Designing a minibinder for an ImmA/IrrE family metallo-endopeptidase

How can a small protein grip a largely helical surface where greasy side chains lie among charged and polar ones? It has to cover nonpolar groups without leaving polar ones stranded away from water. That is the problem at this site on an ImmA/IrrE family metallo-endopeptidase from Megamonas. All structures and binding effects here are inferred by computation, not observed.

Target: MTDIKPISVPLSRAKIRELATIFRKVTNTEKTFYFDVLSFLELGMMTIDNQFEYIYLPKNEMKGYYGKACPEEHKIYIREDVYTGATKDIGRHRFTIMHEIAHYFLHKKENLILARLSKDEKIPKYQDVEWQANTLAAEVLAYAPLIKNCTIKEIAHKCAVSYQVARIQLKSI

Starting binder: MRRRRRFRRDEDQERALRLFASNLGPEFREAFESAGADSFSELARVIPRIFTRLLRRVMGLRD

A model of the two together, with the target as the first chain:
């Protein structure tokens, strides 16, 4: 029996890094370590999509999601504790918000392909929508041109990202 | 918090466009100037189109 799963066009890390540069250019933050993801969600998104709404919901209304991008509805839903953690600069929560913003722009239904997969067949990494969203979030938050001479600790502190994200980004330079 | 948090659209949109325009990079500023976008409604039309077109080009998708 086959499974049908949505996949994206293949995007290498280099291509996703180009996408992150677009985000940094449009917000004029190419020289700023800290990307203010909350300001981008609450103010920047409505400039890019004038129908956009962000909605903060309690855990019991989120159906097990930390956040959920619904671009066809022009909405991103964020669980309240994720929002609260992001206001306190908690890296994983800031990352969750950027991850949903990435889904919003990359993974609209019109940009997805329905792949018929046989048993044991796996989605290629560069077409995996979750890998793409994680990678774009990391590339925007820990912007490669700024971090190339930084330690993992400096990246985590200056960019307000987790040590795991900082390590991944530094290795990718 | 049980209630949705959202801004009043007309005032928040104007504020967001002013903040976004003040932070635009040179490529986007040049596009706005060449388009003659000096009204609020023109900015709201031009920014989404330019941003979307750039993303799709990098992704290898059709415009």
């Amino acid at each position: 029996m086959t499974d049908i799963k949505p996949i994206s066009v293949p995007l290498s890390r280099a291509k996703i890094r180009e996408l992150a540069t677009i985000f940094r250019k449009v917000t004029n933050t190419e020289k700023t370590f800290y990307f203010d993801v909350l300001s981008f969600l609450e103010l920047g998104m409505m400039t890019i999509d004038n129908q956009f709404e962000y909605i903060y919901l309690p855990k019991n209304e989120m159906k097990g999601y930390y956040g959920k991008a619904c671009p066809e509805e022009h909405k991103i839903y964020i669980r309240e504790d994720v929002y609260t953690g992001a206001t306190k600069d908690i890296g994983r929560h800031r990352f969750t918000i950027m991850h949903e913003i990435a889904h919003y722009f990359l993974h609209k239904k019109e940009n997805l392909i329905l792949a018929r997969l046989s048993k044991d067949e796996k989605i290629p990494k560069y077409q995996d929508v979750e890998w793409q969203a994680n990678t774009l979030a990391a590339e925007v938050l820990a912007y490669a041109p700024l971090i190339k001479n930084c330690t993992i600790k400096e990246i985590a502190h200056k960019c307000a990202v987790s040590y795991q994200v900082a390590r991944i980004q530094l290795k990718s330079i | 918090m049980r209630r949705r948090r959202r801004f009043r659209r007309d005032e928040d949109q104007e504020r967001a466009l002013r903040l976004f325009a003040s932070n635009l990079g040179p490529e986007f500023r040049e596009a706005f100037e060449s388009a003659g976008a000096d009204s609020f409604s023109e900015l709201a039309r031009v920014i989404p189109r330019i941003f979307t077109r750039l993303l799709r080009r990098v992704m290898g998708l059709r415009d």

Every mutation is in the binder, and each mutant is made from and compared with the best design so far, initially the starting binder.

1. Q: If the M59->L mutant were built, would it beat the starting design? A: Probably not; it is predicted to fall short. M59, on the binder's third helix, packs against target L11, L19 and L106, whereas the mutant has no reliable placement. Leucine is also greasy, but its shorter, branched shape may fit this patch less well.

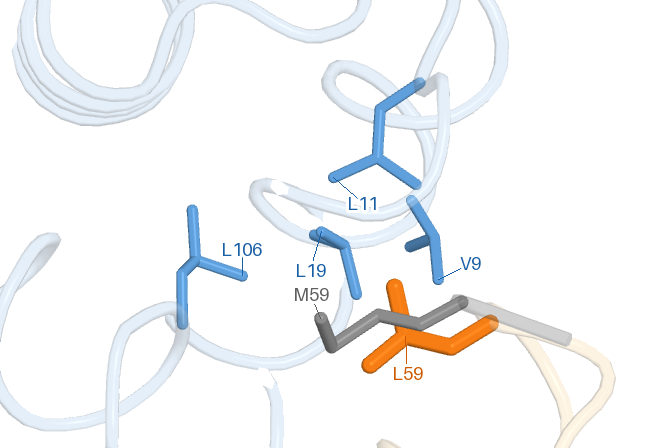
M59->L beside target V9, L11, L19 and L106, with the old side chain gray, the new one orange and target residues blue. These views use one predicted model apiece and draw its polar contacts as dashes; the text counts only contacts that most of the models share.

2. Q: Is the mutant with R6->Q, L17->Q and E27->D predicted to bind more strongly? A: No, more weakly. Originally, R6 has no lasting target contact, L17 in the first helix rests on target T47, and E27 grazes target K25. Losing a nonpolar contact could matter, but the mutant's position is uncertain and no mutation can be singled out.

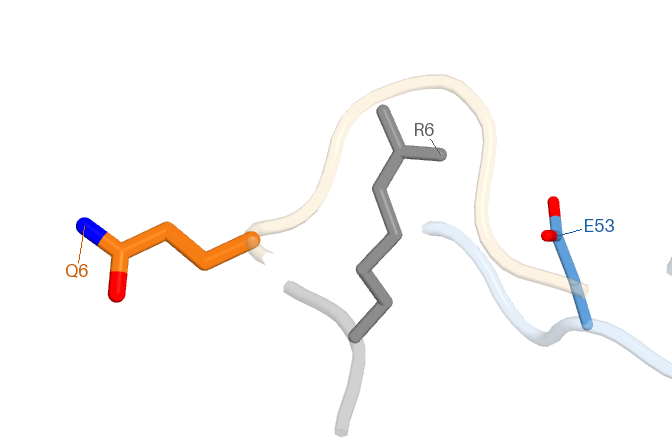
R6->Q near target E53, with the mutant overlaid on the earlier pose.

3. Q: With L17->Q and V58->W, which way would predicted binding move? A: Downward, most likely, and no dependable pose emerges. L17's contact with target T47 is again at stake, while V58 in the third helix sits against target K15, E18 and L19. Tryptophan may be too bulky there, though either mutation could be responsible.

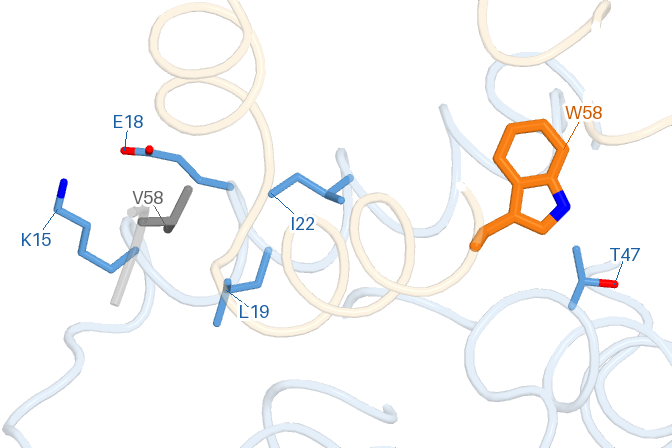
V58->W near target K15, E18, L19 and I22, with the mutant overlaid on the earlier pose.

4. Q: Is R4->L likely to hurt the interaction? A: No, it is expected to stay about the same. Arginine and leucine both pack on target I55 from the binder's opening loop, suggesting that this contact needs only a stretch of hydrocarbon. R4 is retained.

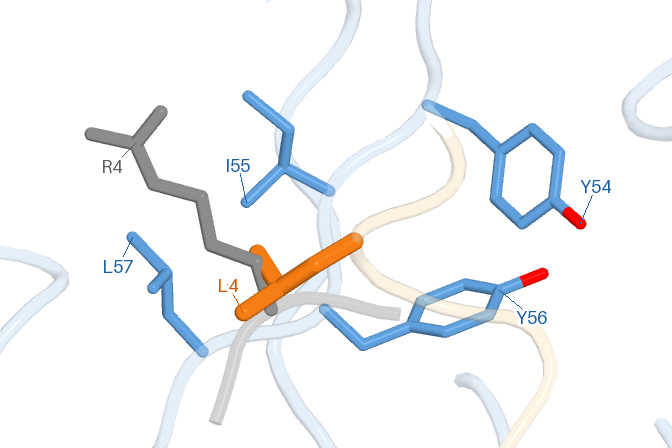
R4->L beside target Y54, I55, Y56 and L57.

5. Q: How would you characterise R5->Y with F51->L? A: Unfavourable: predicted binding suffers. Loop residue R5 lies against target Y56 and hydrogen-bonds to target Y83. F51, in the third helix, nestles among target I22, F23, V26, I48 and F105. A smaller side chain may underfill that pocket, but this mutant cannot be placed reliably and does not separate the two effects.

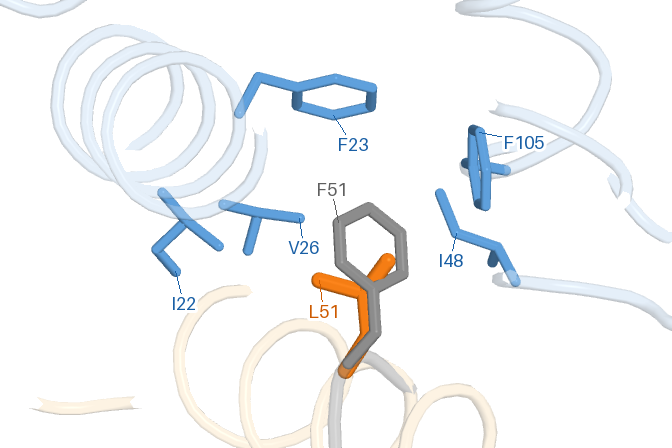
F51->L among target I22, F23, V26, I48 and F105.

6. Q: Would a mutant with N23->R and M59->L beat the best design so far? A: Probably not; it is predicted to do worse, with no clear binding position. N23, in the first helix, originally touches target N28. Since M59->L is unfavourable alone, it could explain the result, leaving the effect of N23->R unknown.

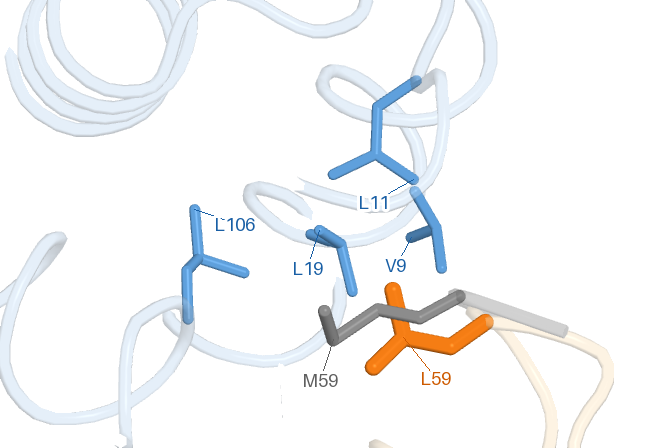
M59->L beside target V9, L11, L19 and L106.

7. Q: Is the L61->A mutant predicted to bind more strongly? A: No, it appears weaker. L61, in the binder's tail, covers target V9 and N111. The mutant's pose is unresolved, but alanine's lone methyl group is plausibly too short to do the same.

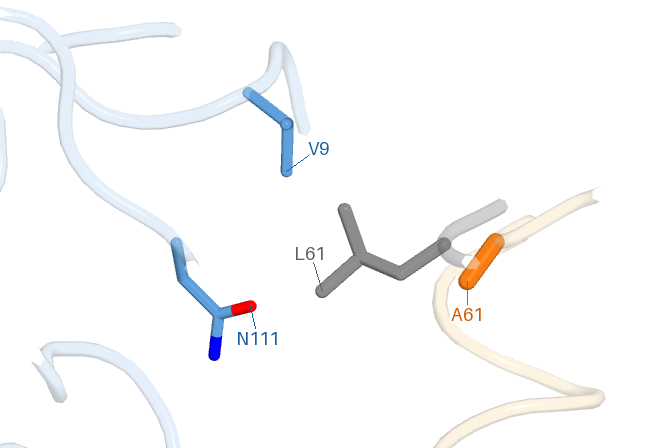
L61->A near target V9 and N111.

8. Q: Which way would R5->I move predicted binding? A: Probably nowhere. Arginine's packing on target Y56 and hydrogen bond to target Y83 give way to isoleucine packing on target Y54. The hydrogen bond therefore seems replaceable. The starting design remains the best so far.

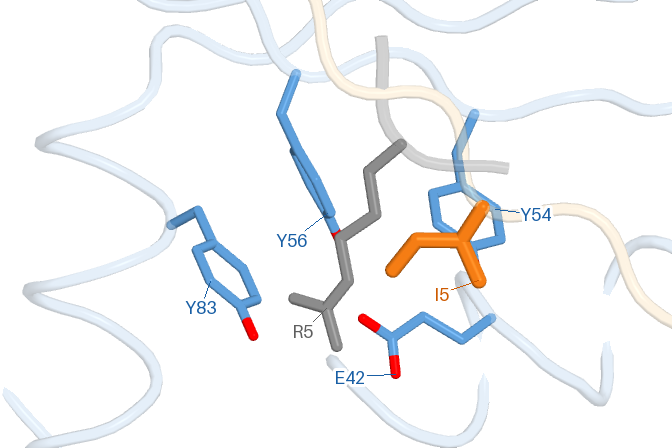
R5->I near target E42, Y54, Y56 and Y83.

9. Q: Are R15->Q, E27->P and I47->M together likely to hurt the interaction? A: Yes, the prediction worsens and offers no trustworthy pose. Beforehand, R15 has no stable target contact, E27 brushes target K25, and I47 packs on target T47. Proline might disturb the second helix, or methionine might fit poorly; the contacts cannot say.

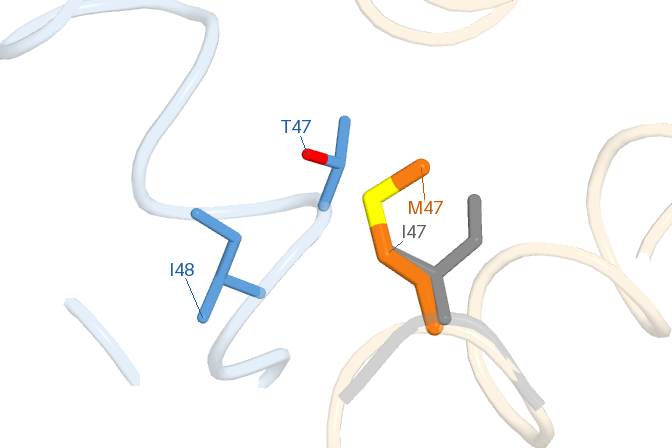
I47->M beside target T47 and I48.

10. Q: What is the effect of F51->L alone? A: Unfavourable: modelled binding suffers, and the binder's placement becomes uncertain. Leucine keeps the hydrophobic character, so the pocket around target I22, F23, V26, I48 and F105 probably needs phenylalanine's size or flat ring. This mutation could also account for mutant 5.

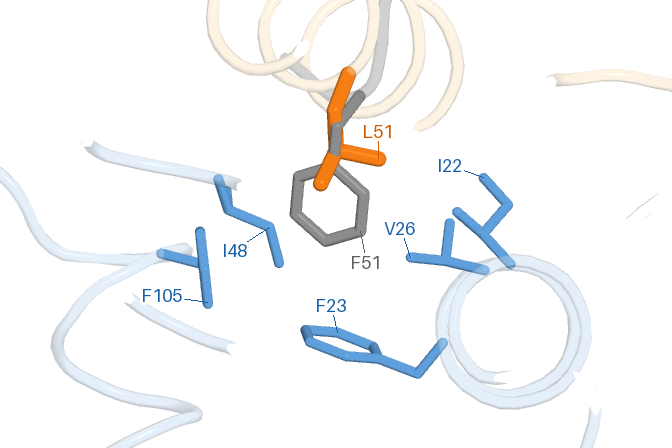
F51->L in the pocket of target I22, F23, V26, I48 and F105.

11. Q: Would Q13->R with M59->L beat the best design so far? A: Probably not; it is expected to fall short. Q13 originally leans on target M46 from the first helix, and the mutant has no convincing pose. As in mutant 6, M59->L may be explanation enough, so Q13->R cannot be judged.

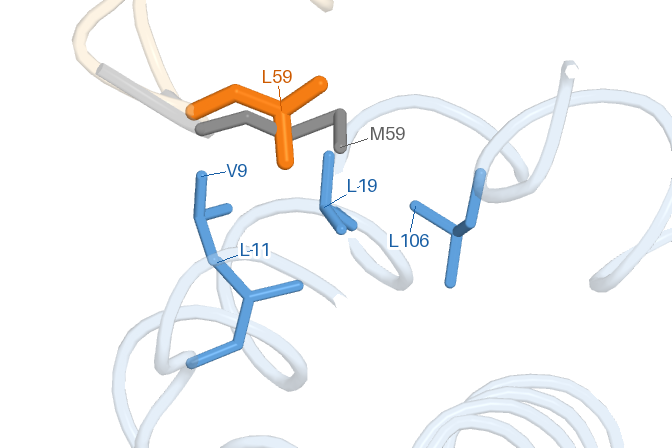
M59->L near target V9, L11, L19 and L106.

12. Q: Is the A44->Q mutant predicted to bind more strongly? A: Yes, and it becomes the best design so far. Alanine, in the third helix, makes no steady target contact. Glutamine reaches far enough to hydrogen-bond to the backbone of target M46 and pack on target N50, which likely explains the gain. Meanwhile, binder F20 trades target I48 for T27 and G44, and binder F28 picks up target K25.

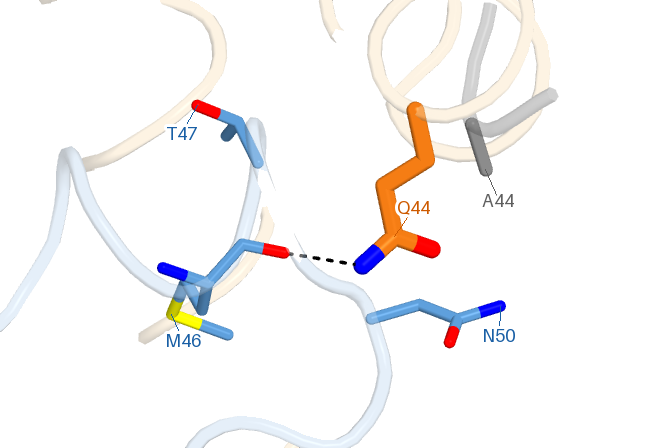
A44->Q beside target M46, T47 and N50.

13. Q: If that design acquires L54->Q and L55->M, which way would predicted binding move? A: Upward, most likely, so both are carried forward. In the third helix, position 54 keeps its contact with target I22, while position 55 shifts from target I22 and F105 to L19, I22 and F23. Binder Q13 and L17 also gain packing on target M46 and L43, respectively. Flexible methionine may settle better into the greasy surface, but the credit belongs to the pair.

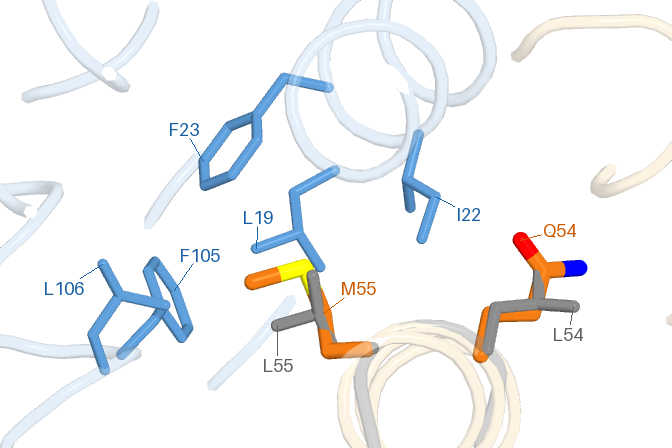
L55->M and L54->Q near target L19, I22, F23, F105 and L106.

14. Q: Are R5->I, N23->L and F51->E together likely to hurt the interaction? A: Yes, the predicted loss is large, and no reliable pose remains. By now R5 only skims target Y54 and Y56, and N23 only skims target T27 and N28, while F51 still fills its hydrophobic pocket. Burying a negative charge there is the likeliest cause, although it is not tested alone.

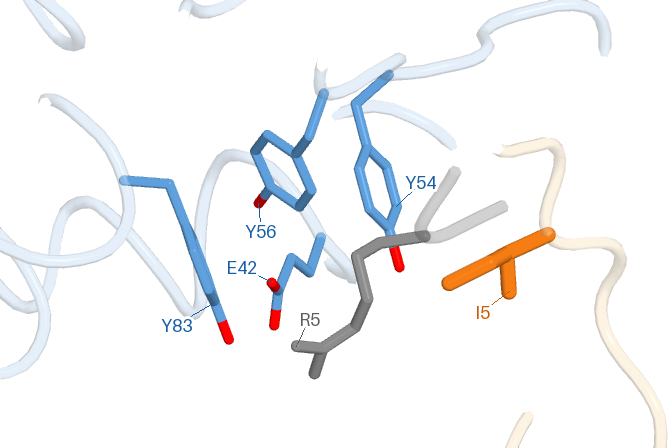
R5->I near target E42, Y54, Y56 and Y83, with the mutant overlaid on the earlier pose.

15. Q: How would you characterise Q44->D with R56->Q? A: Unfavourable: computed binding suffers. Aspartate still touches target N50 but loses the hydrogen bond to the target's M46 backbone, perhaps because it is shorter and lacks an amide donor. Position 56, also in the third helix, loses its faint contact with target E110 and N111. Either loss may contribute.

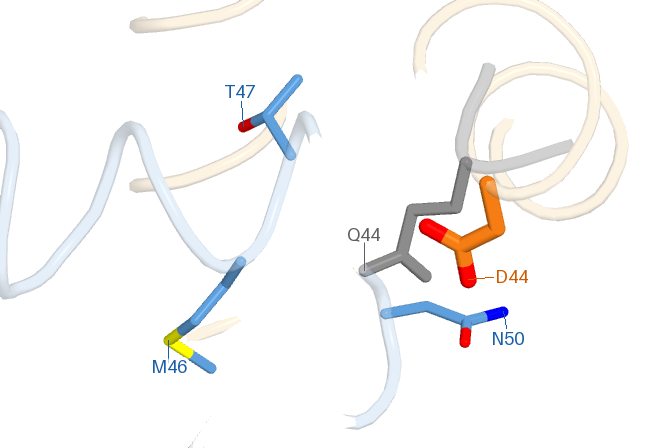
Q44->D beside target M46, T47 and N50.

16. Q: Would a mutant with R5->I, F20->Y and P48->S beat the best design so far? A: Most likely, yes; predicted binding improves and all three are kept. I5 merely brushes target Y54, I55 and Y56. In the first helix, Y20 retains target L43 and G44 and exchanges T27 and T47 for S39. In the third, P48's packing on target I48 becomes a hydrogen bond from S48 to its backbone. Binder Q44 gains target T47, binder L43 loses it, and binder G25 loses its backbone bond to target K25. Serine's new bond may help, but no mutation earns sole credit.

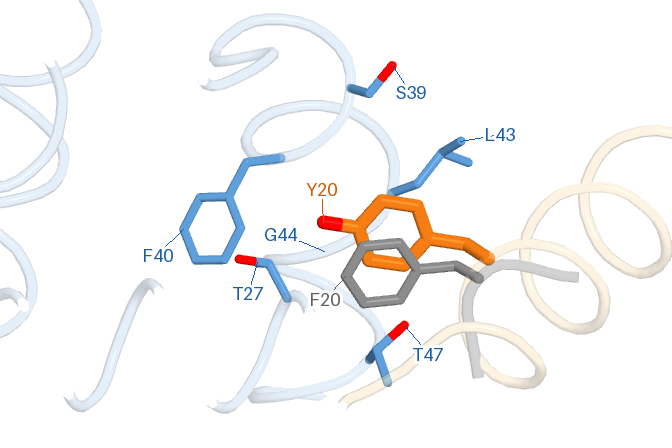
F20->Y near target T27, S39, F40, L43, G44 and T47.

Mutant 16 is the best design overall, with a confidently modelled interface and far better predicted binding than the start. It carries R5->I, F20->Y, A44->Q, P48->S, L54->Q and L55->M.

Final binder: MRRRIRFRRDEDQERALRLYASNLGPEFREAFESAGADSFSELQRVISRIFTRQMRRVMGLRD

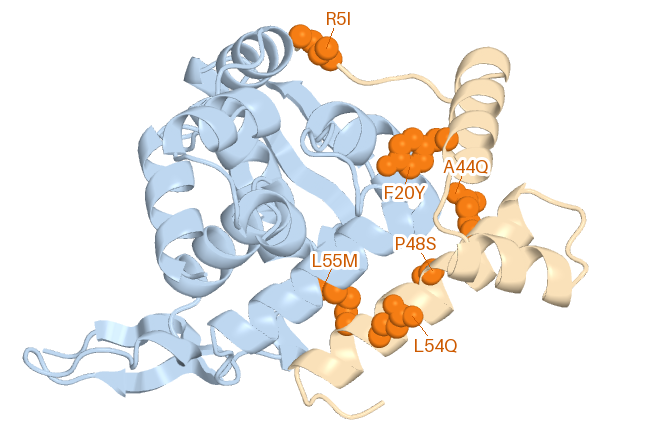
The final complex, with the target pale blue, the binder pale orange and side chains that differ from the start as orange spheres.

What does this target want? The predictions favour a third helix with well-fitted nonpolar side chains: aromatic F51 in the pocket around target F23 and F105, flexible M59 against target L11, L19 and L106, and leucine just beyond the helix at 61. Binder M55 and V58 extend this surface over target L19, although neither is tested alone.

Beside that core, the predictions favour polar groups that reach the target's backbone, most clearly Q44 at target M46 and possibly S48 at target I48. The first helix adds packing on target L43 through L17 and Y20, while binder positions 4 and 5 tolerate arginine or an aliphatic side chain. Avoid leucine at 51 or 59 and alanine at 61. On evidence from combined mutations only, also be wary of a charge at 51, bulk at 58, glutamine at 17 and aspartate at 44.